# Substitutions in a helical minibinder against a flavodoxin

The starting design is a 72-residue minibinder whose three helices gather around a mostly nonpolar helical stretch of its target, a flavodoxin from Acuticoccus. None of the binders described here has been made or assayed, and both their structures and their binding outcomes are computed.

Target sequence: MRNLLVVYFSETGHTARAARDVALRLGGDLDRIVPLMPQKSSPLAKAFAALMGREELVHNPARNPSEYAVVVIASPVWAGRLPPPVRGYLGKVKGRLGAVAFLVTCGGGGTRAAFRCMRDAAGRPPIAQVTITDADRRSGMDAGKLATFADMLREERAAA

Starting design: GLDDLREELRELRERLMPGVDPETALRFLRKARDYFRRQAESDDVSEDEAEKYRAAAETSQEFVEEYEELLA

The target's Phe48 lies among the binder's Leu9, Leu12 and Arg13 from helix 1, Leu29, Ala32 and Phe36 from helix 2, and Phe63 from helix 3. The target's Met52 meets the loop after helix 1 and the early part of helix 2, while its Leu44 rests against the binder's Leu5 and Tyr53. At the rim, the binder's Glu8 and Arg15 form hydrogen bonds to the target's Ser42 and Gln39, respectively.

Each mutant is built from, and compared with, the best design so far, called the reference. All substituted residues belong to the binder.

## Arg13→Glu

Arg13, in helix 1, lies against the target's Phe48. Glutamate here is predicted to leave a much weaker binder, with no reliable binding pose. Arginine offers an aromatic ring a long aliphatic stem and a positive charge, and the shorter, negative glutamate is probably a poor replacement.

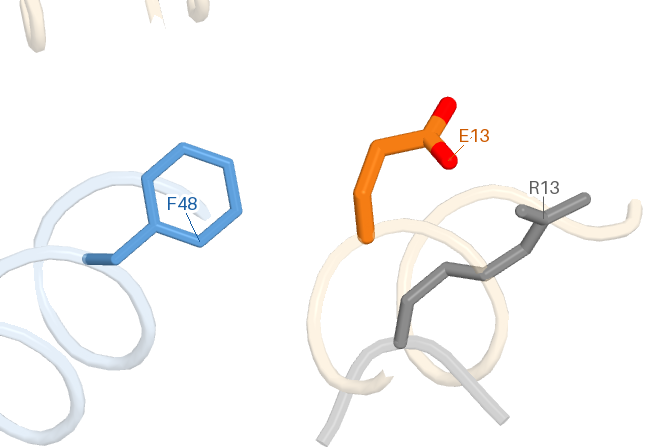
Arg13→Glu beside the target's Phe48, with the old side chain in gray, the new one in orange and target residues in blue. In every panel, a dashed line is a polar contact in that particular model; only those that persist from model to model count as bonds in the text.

## Leu5→Ala + Leu9→Ser + Tyr35→Phe

In helix 1, Leu5 touches the target's Leu44, and Leu9 its Ala45 and Phe48. Tyr35, in helix 2, meets the target's Leu51 and Ala79. With these substitutions, predicted binding drops sharply, and the mutant cannot be placed with confidence. Shrinking both leucines plausibly strips away nonpolar packing, although their effect cannot be separated from that of the lost tyrosine hydroxyl.

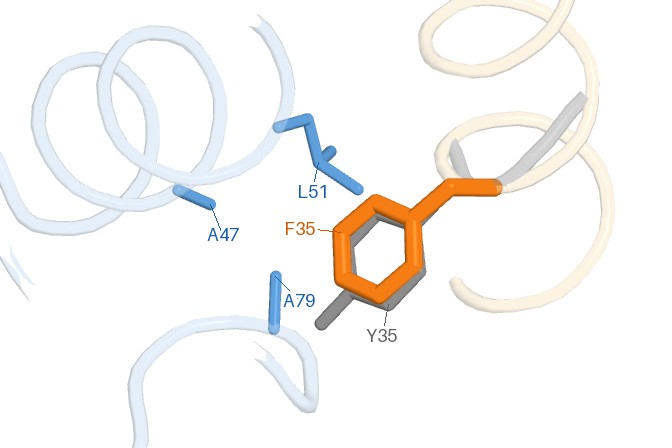
Tyr35→Phe, overlaid on the reference pose, with the target's Ala47, Leu51 and Ala79.

## Ala32→Ile

Ala32, in helix 2, sits against the target's Phe48 and Leu51. Given isoleucine, the mutant is expected to fall far short of the reference, and no dependable complex emerges. The space probably accommodates a methyl group but not a larger, branched side chain.

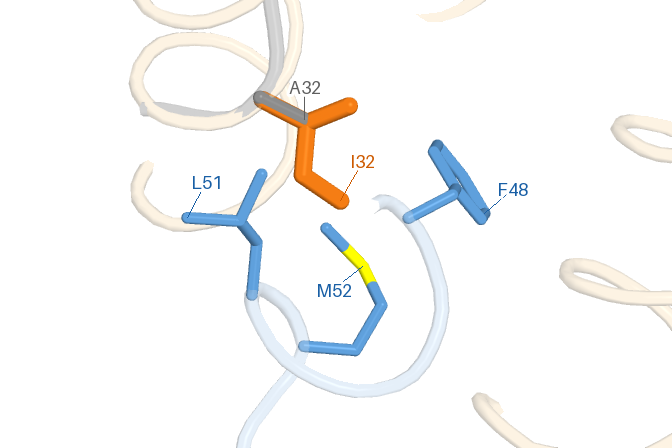
Ala32→Ile, overlaid on the reference pose, with the target's Phe48, Leu51 and Met52.

## Leu9→Phe

This substitution puts an aromatic ring where leucine meets the target's Ala45 and Phe48. The mutant is predicted to bind less well, and its pose is uncertain. Since both side chains are nonpolar, the likely difficulty is shape, with a rigid ring fitting less snugly than leucine.

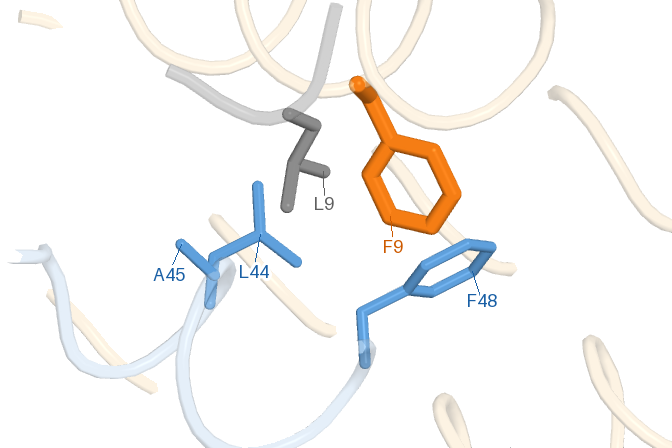
Leu9→Phe with the target's Leu44, Ala45 and Phe48.

## Leu5→Ser + Leu9→Val + Ser60→Met

The two leucines cover the target's Leu44, Ala45 and Phe48, while Ser60, in helix 3, only grazes that phenylalanine. Modelling indicates severely impaired binding and yields no trustworthy pose. Shorter side chains on helix 1 may loosen the packing, or methionine may crowd the ring; the combination does not distinguish these explanations.

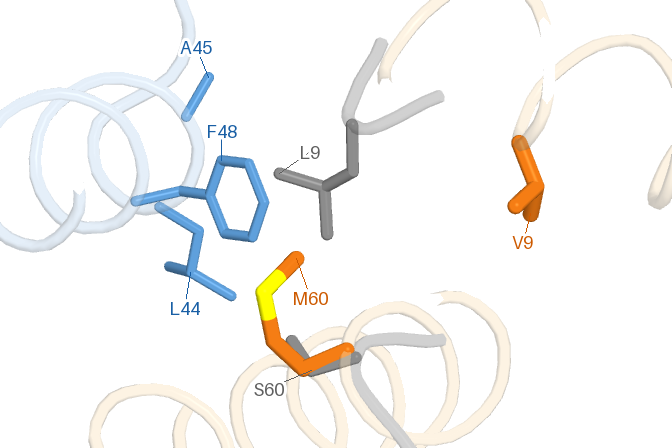
Leu9→Val and Ser60→Met, overlaid on the reference pose, with the target's Leu44, Ala45 and Phe48.

## Leu12→Phe + Tyr53→Phe + Ser60→Leu

Leu12, in helix 1, contacts the target's Ala45 and Phe48. In helix 3, Tyr53 contacts the target's Leu44 and Ser60 skims its Phe48. Together the substitutions leave a far weaker predicted binder without a settled pose. Added bulk at positions 12 and 60 could overfill the space around the target's ring, but neither change is tested alone.

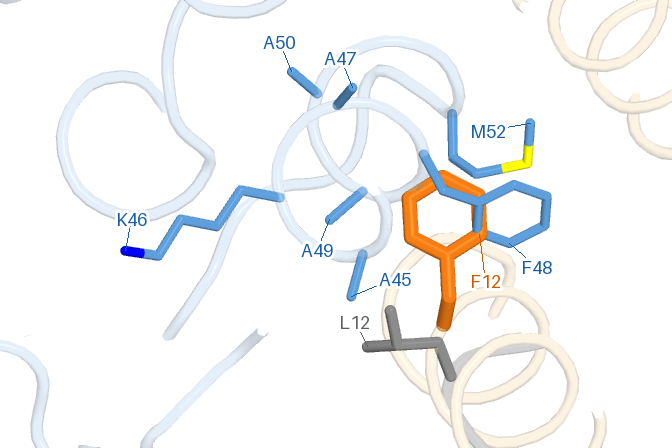
Leu12→Phe, overlaid on the reference pose, with the target's Ala45 through Ala50 and Met52.

## Met17→Asn

Met17, in the loop after helix 1, rests on the target's Met52. With asparagine in its place, computed binding falls steeply and the placement becomes unreliable. A polar amide may sit badly beside the target's methionine, or it may alter the conformation of the loop.

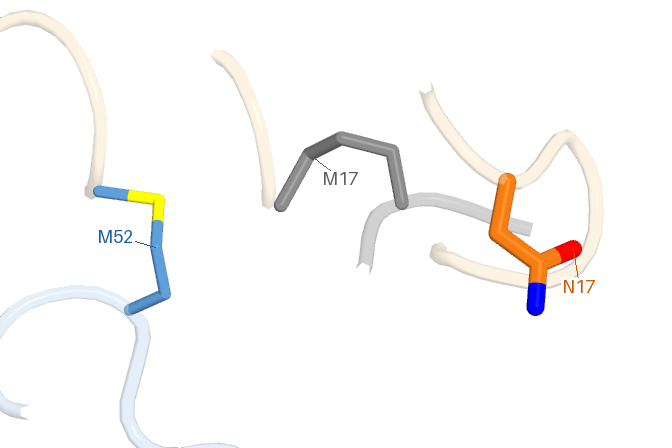
Met17→Asn, overlaid on the reference pose, with the target's Met52.

## Leu29→Ile + Ser60→Ala + Phe63→Asn

Leu29, in helix 2, touches the target's Phe48 and Met52. Phe63, in helix 3, also meets that phenylalanine, which Ser60 only brushes. The mutant is expected to trail the reference by a wide margin, and no convincing pose is found. Exchanging an aromatic contact for a small amide is a plausible cause, though the other substitutions may contribute.

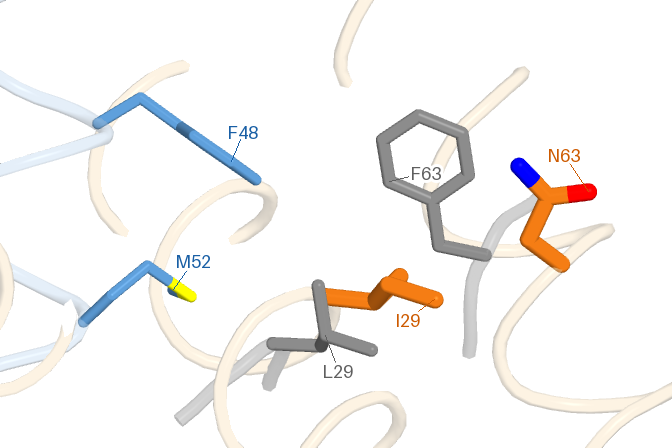
Phe63→Asn and Leu29→Ile, overlaid on the reference pose, with the target's Phe48 and Met52.

## Phe28→Tyr + Lys52→Arg + Tyr53→Leu

Phe28, in helix 2, lies on the target's Met52. In helix 3, Tyr53 rests against the target's Leu44, with which the binder's Lys52 has only marginal contact. This mutant is predicted to bind much worse and lacks a well-defined pose. Losing the ring at position 53 may matter, but the contacts do not single out a cause.

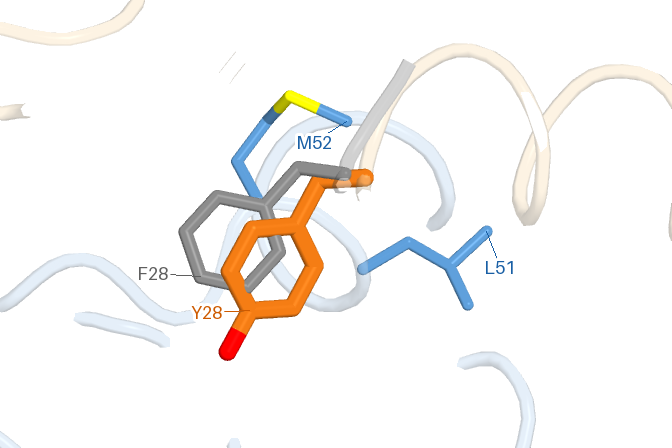
Phe28→Tyr, overlaid on the reference pose, with the target's Leu51 and Met52.

## Leu5→Gln + Leu9→Val + Leu29→Ile

Between them, these leucines contact the target's Leu44, Ala45, Phe48 and Met52. The calculation gives greatly impaired binding and no credible complex. Glutamine adds polarity, while valine and isoleucine branch close to the backbone and suit helices less well than leucine. Any of these features could disturb the fit.

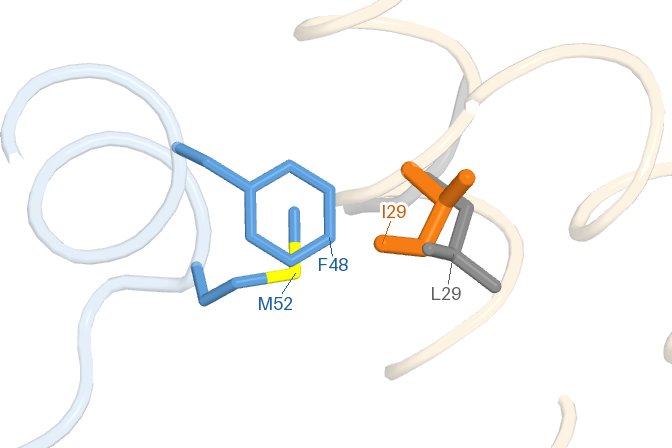
Leu29→Ile, overlaid on the reference pose, with the target's Phe48 and Met52.

## Pro18→Ile

Pro18, in the loop after helix 1, makes only glancing contact with the target's Arg54. Isoleucine leaves a stronger predicted binder, which becomes the reference. The backbone at position 18 now forms a hydrogen bond to that arginine. Removing the proline ring probably lets the loop adjust, so the benefit may owe little to the isoleucine side chain itself.

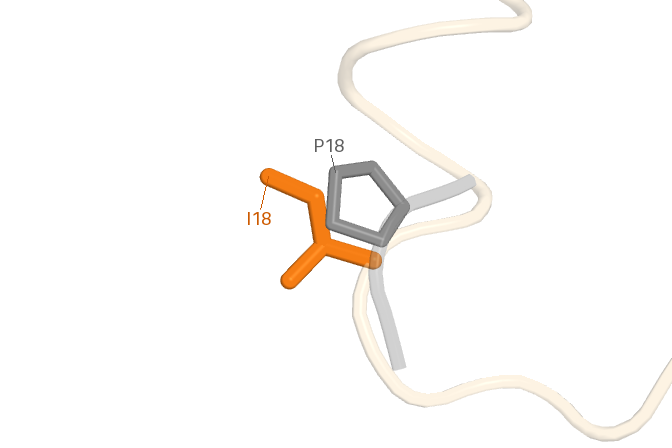
Pro18→Ile, with no target residue near enough to be drawn.

## Leu12→His + Met17→Gly + Phe28→Arg

Leu12 contacts the target's Ala45 and Phe48, while Met17 and Phe28 both meet its Met52. With all three replaced, predicted binding rises, and this mutant becomes the reference.

His12 forms hydrogen bonds to the target's Ser41 and Arg54 and lies against its Phe48 and Ala49. Arg28 keeps the contact with the target's Met52 and adds a hydrogen bond to that residue's backbone. Gly17 has no persistent target contact. Nearby, the binder's Arg15 comes to rest on the target's Arg54 despite their like charges. The binder's Leu16 loses its contact with the target's Ala49 and its backbone hydrogen bond to Arg54, and the binder's Val20 also parts from that arginine.

The gain may come from side chains that both pack and form hydrogen bonds, as the earlier phenylalanine at position 12 could not, but no single substitution can be credited. Methionine at position 17 is dispensable in this setting, which suggests that asparagine's problem was its amide or its effect on the loop.

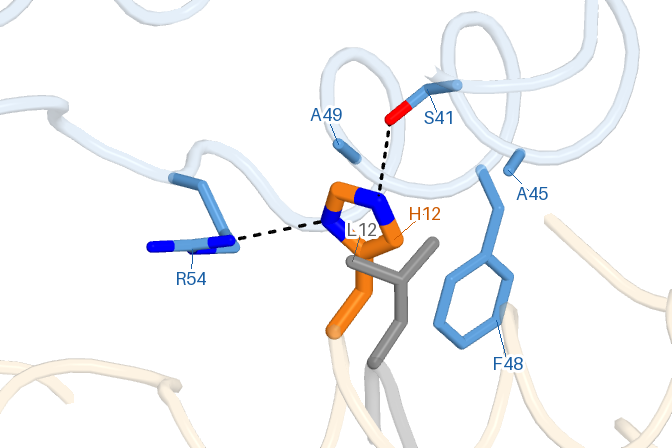
Leu12→His with the target's Ser41, Ala45, Phe48, Ala49 and Arg54.

## Tyr53→Phe

Tyr53 meets the target's Leu44 from helix 3. Without its hydroxyl, the mutant is expected to bind about as well as the reference, so tyrosine is kept. Phenylalanine preserves the same contact, suggesting that the ring does the work.

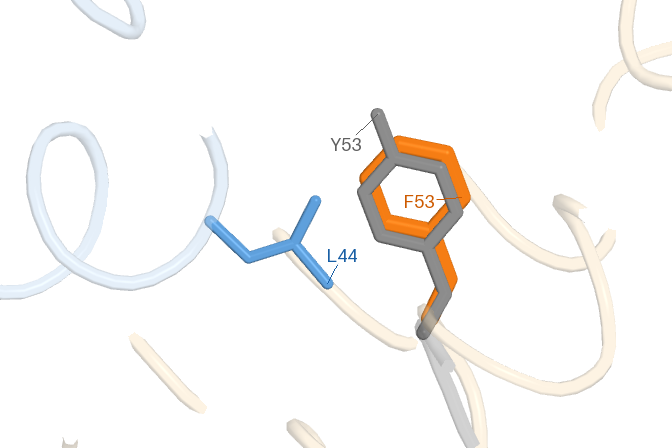
Tyr53→Phe with the target's Leu44.

## Arg13→Glu

This substitution returns in the current reference, where Arg13 still lies against the target's Phe48. The mutant is predicted to bind far worse, again with no reliable pose. The same result in two backgrounds supports a preference for arginine, without revealing whether length or charge matters more.

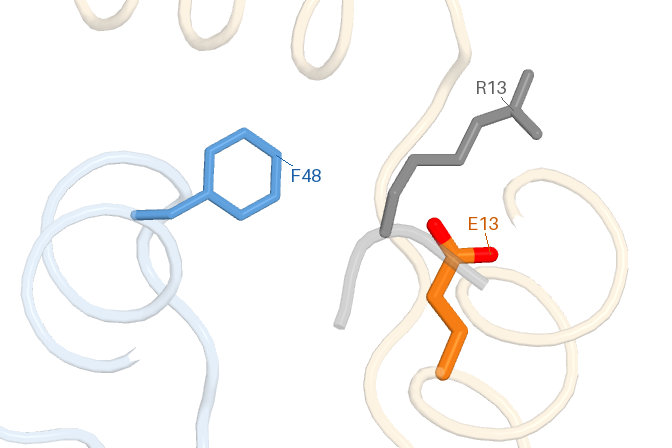
Arg13→Glu, overlaid on the reference pose, with the target's Phe48.

## Leu29→Glu

Leu29 bridges the target's Phe48 and Met52. Modelling with glutamate indicates heavily impaired binding, and the complex is poorly defined. Burying a carboxylate between these nonpolar side chains probably costs hydration with no compensating partner.

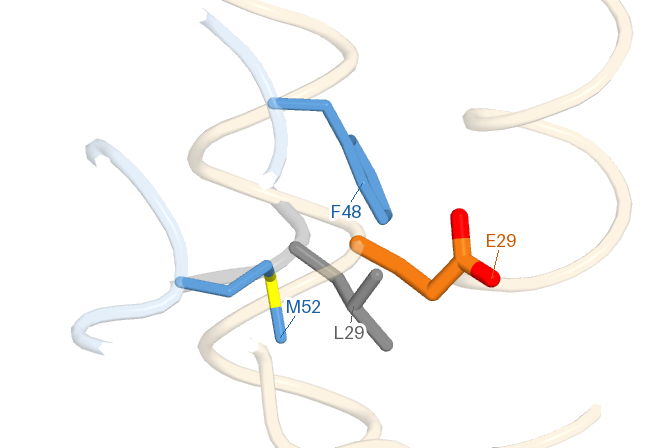
Leu29→Glu, overlaid on the reference pose, with the target's Phe48 and Met52.

## Leu29→Ala

Here the same leucine, touching the target's Phe48 and Met52, is shortened to a methyl group. The change leaves a stronger predicted binder and is carried forward. Ala29 retains contact only with the target's methionine, and the binder's Arg28 now lies near the target's like-charged Arg87. These contacts do not explain the gain. Alanine may relieve crowding or stabilize the helix while keeping the site nonpolar, unlike glutamate.

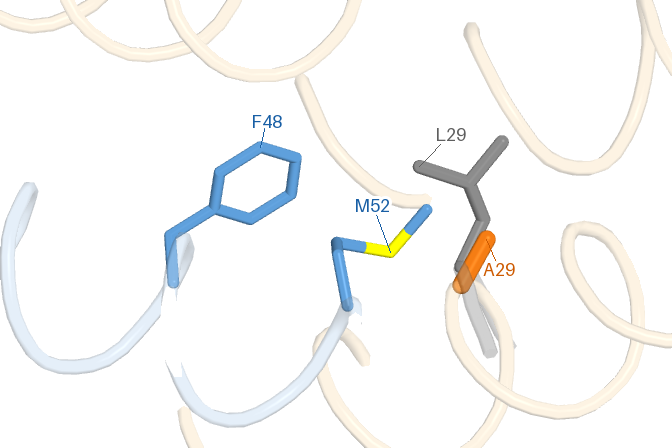
Leu29→Ala with the target's Phe48 and Met52.

## The resulting design

The best design carries Leu12→His + Met17→Gly + Pro18→Ile + Phe28→Arg + Leu29→Ala. It is predicted to bind far better than the starting design, and its interface is modelled with confidence.

Final design: GLDDLREELREHRERLGIGVDPETALRRARKARDYFRRQAESDDVSEDEAEKYRAAAETSQEFVEEYEELLA

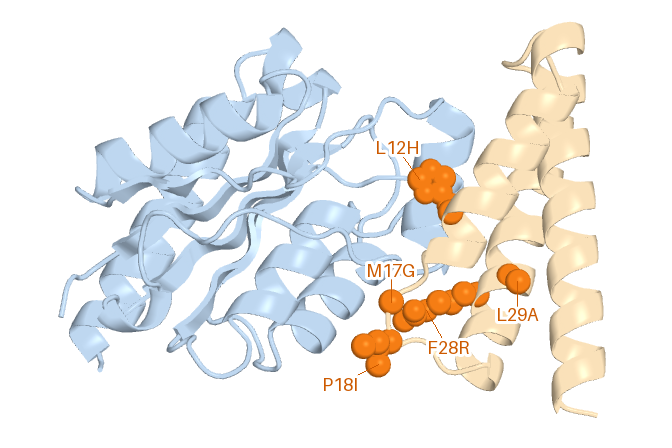
The final complex, with the target in pale blue, the binder in pale orange and side chains that differ from the start as orange spheres.

## What the target asks of a binder

The predictions favor a closely fitted, largely nonpolar enclosure for the target's Phe48. On the binder, leucine is preferred to phenylalanine at position 9, arginine to glutamate at 13, and alanine to isoleucine at 32. Phe36 and Phe63 complete the enclosure, though neither is varied alone. The target's Leu44 is served by the binder's Leu5 and an aromatic ring at position 53, whose hydroxyl appears optional. Beside the target's Met52, binder position 29 does best with a small, nonpolar side chain.

At the rim, the favored design combines packing with hydrogen bonds. The binder's Glu8, His12 and Arg15 reach the target's Gln39, Ser41, Ser42 and Arg54 between them, and its Arg28 engages the backbone of the target's Met52. His12 and Arg28 are supported only as a set with Gly17. Isoleucine is preferred to proline at binder position 18, although its backbone hydrogen bond is not evident in the final model.

The predictions argue against glutamate at binder positions 13 and 29, asparagine at 17, and extra bulk at 9 and 32. Shortening Leu5 and Leu9 together or enlarging Ser60 also appears risky, although that evidence comes only from combined substitutions.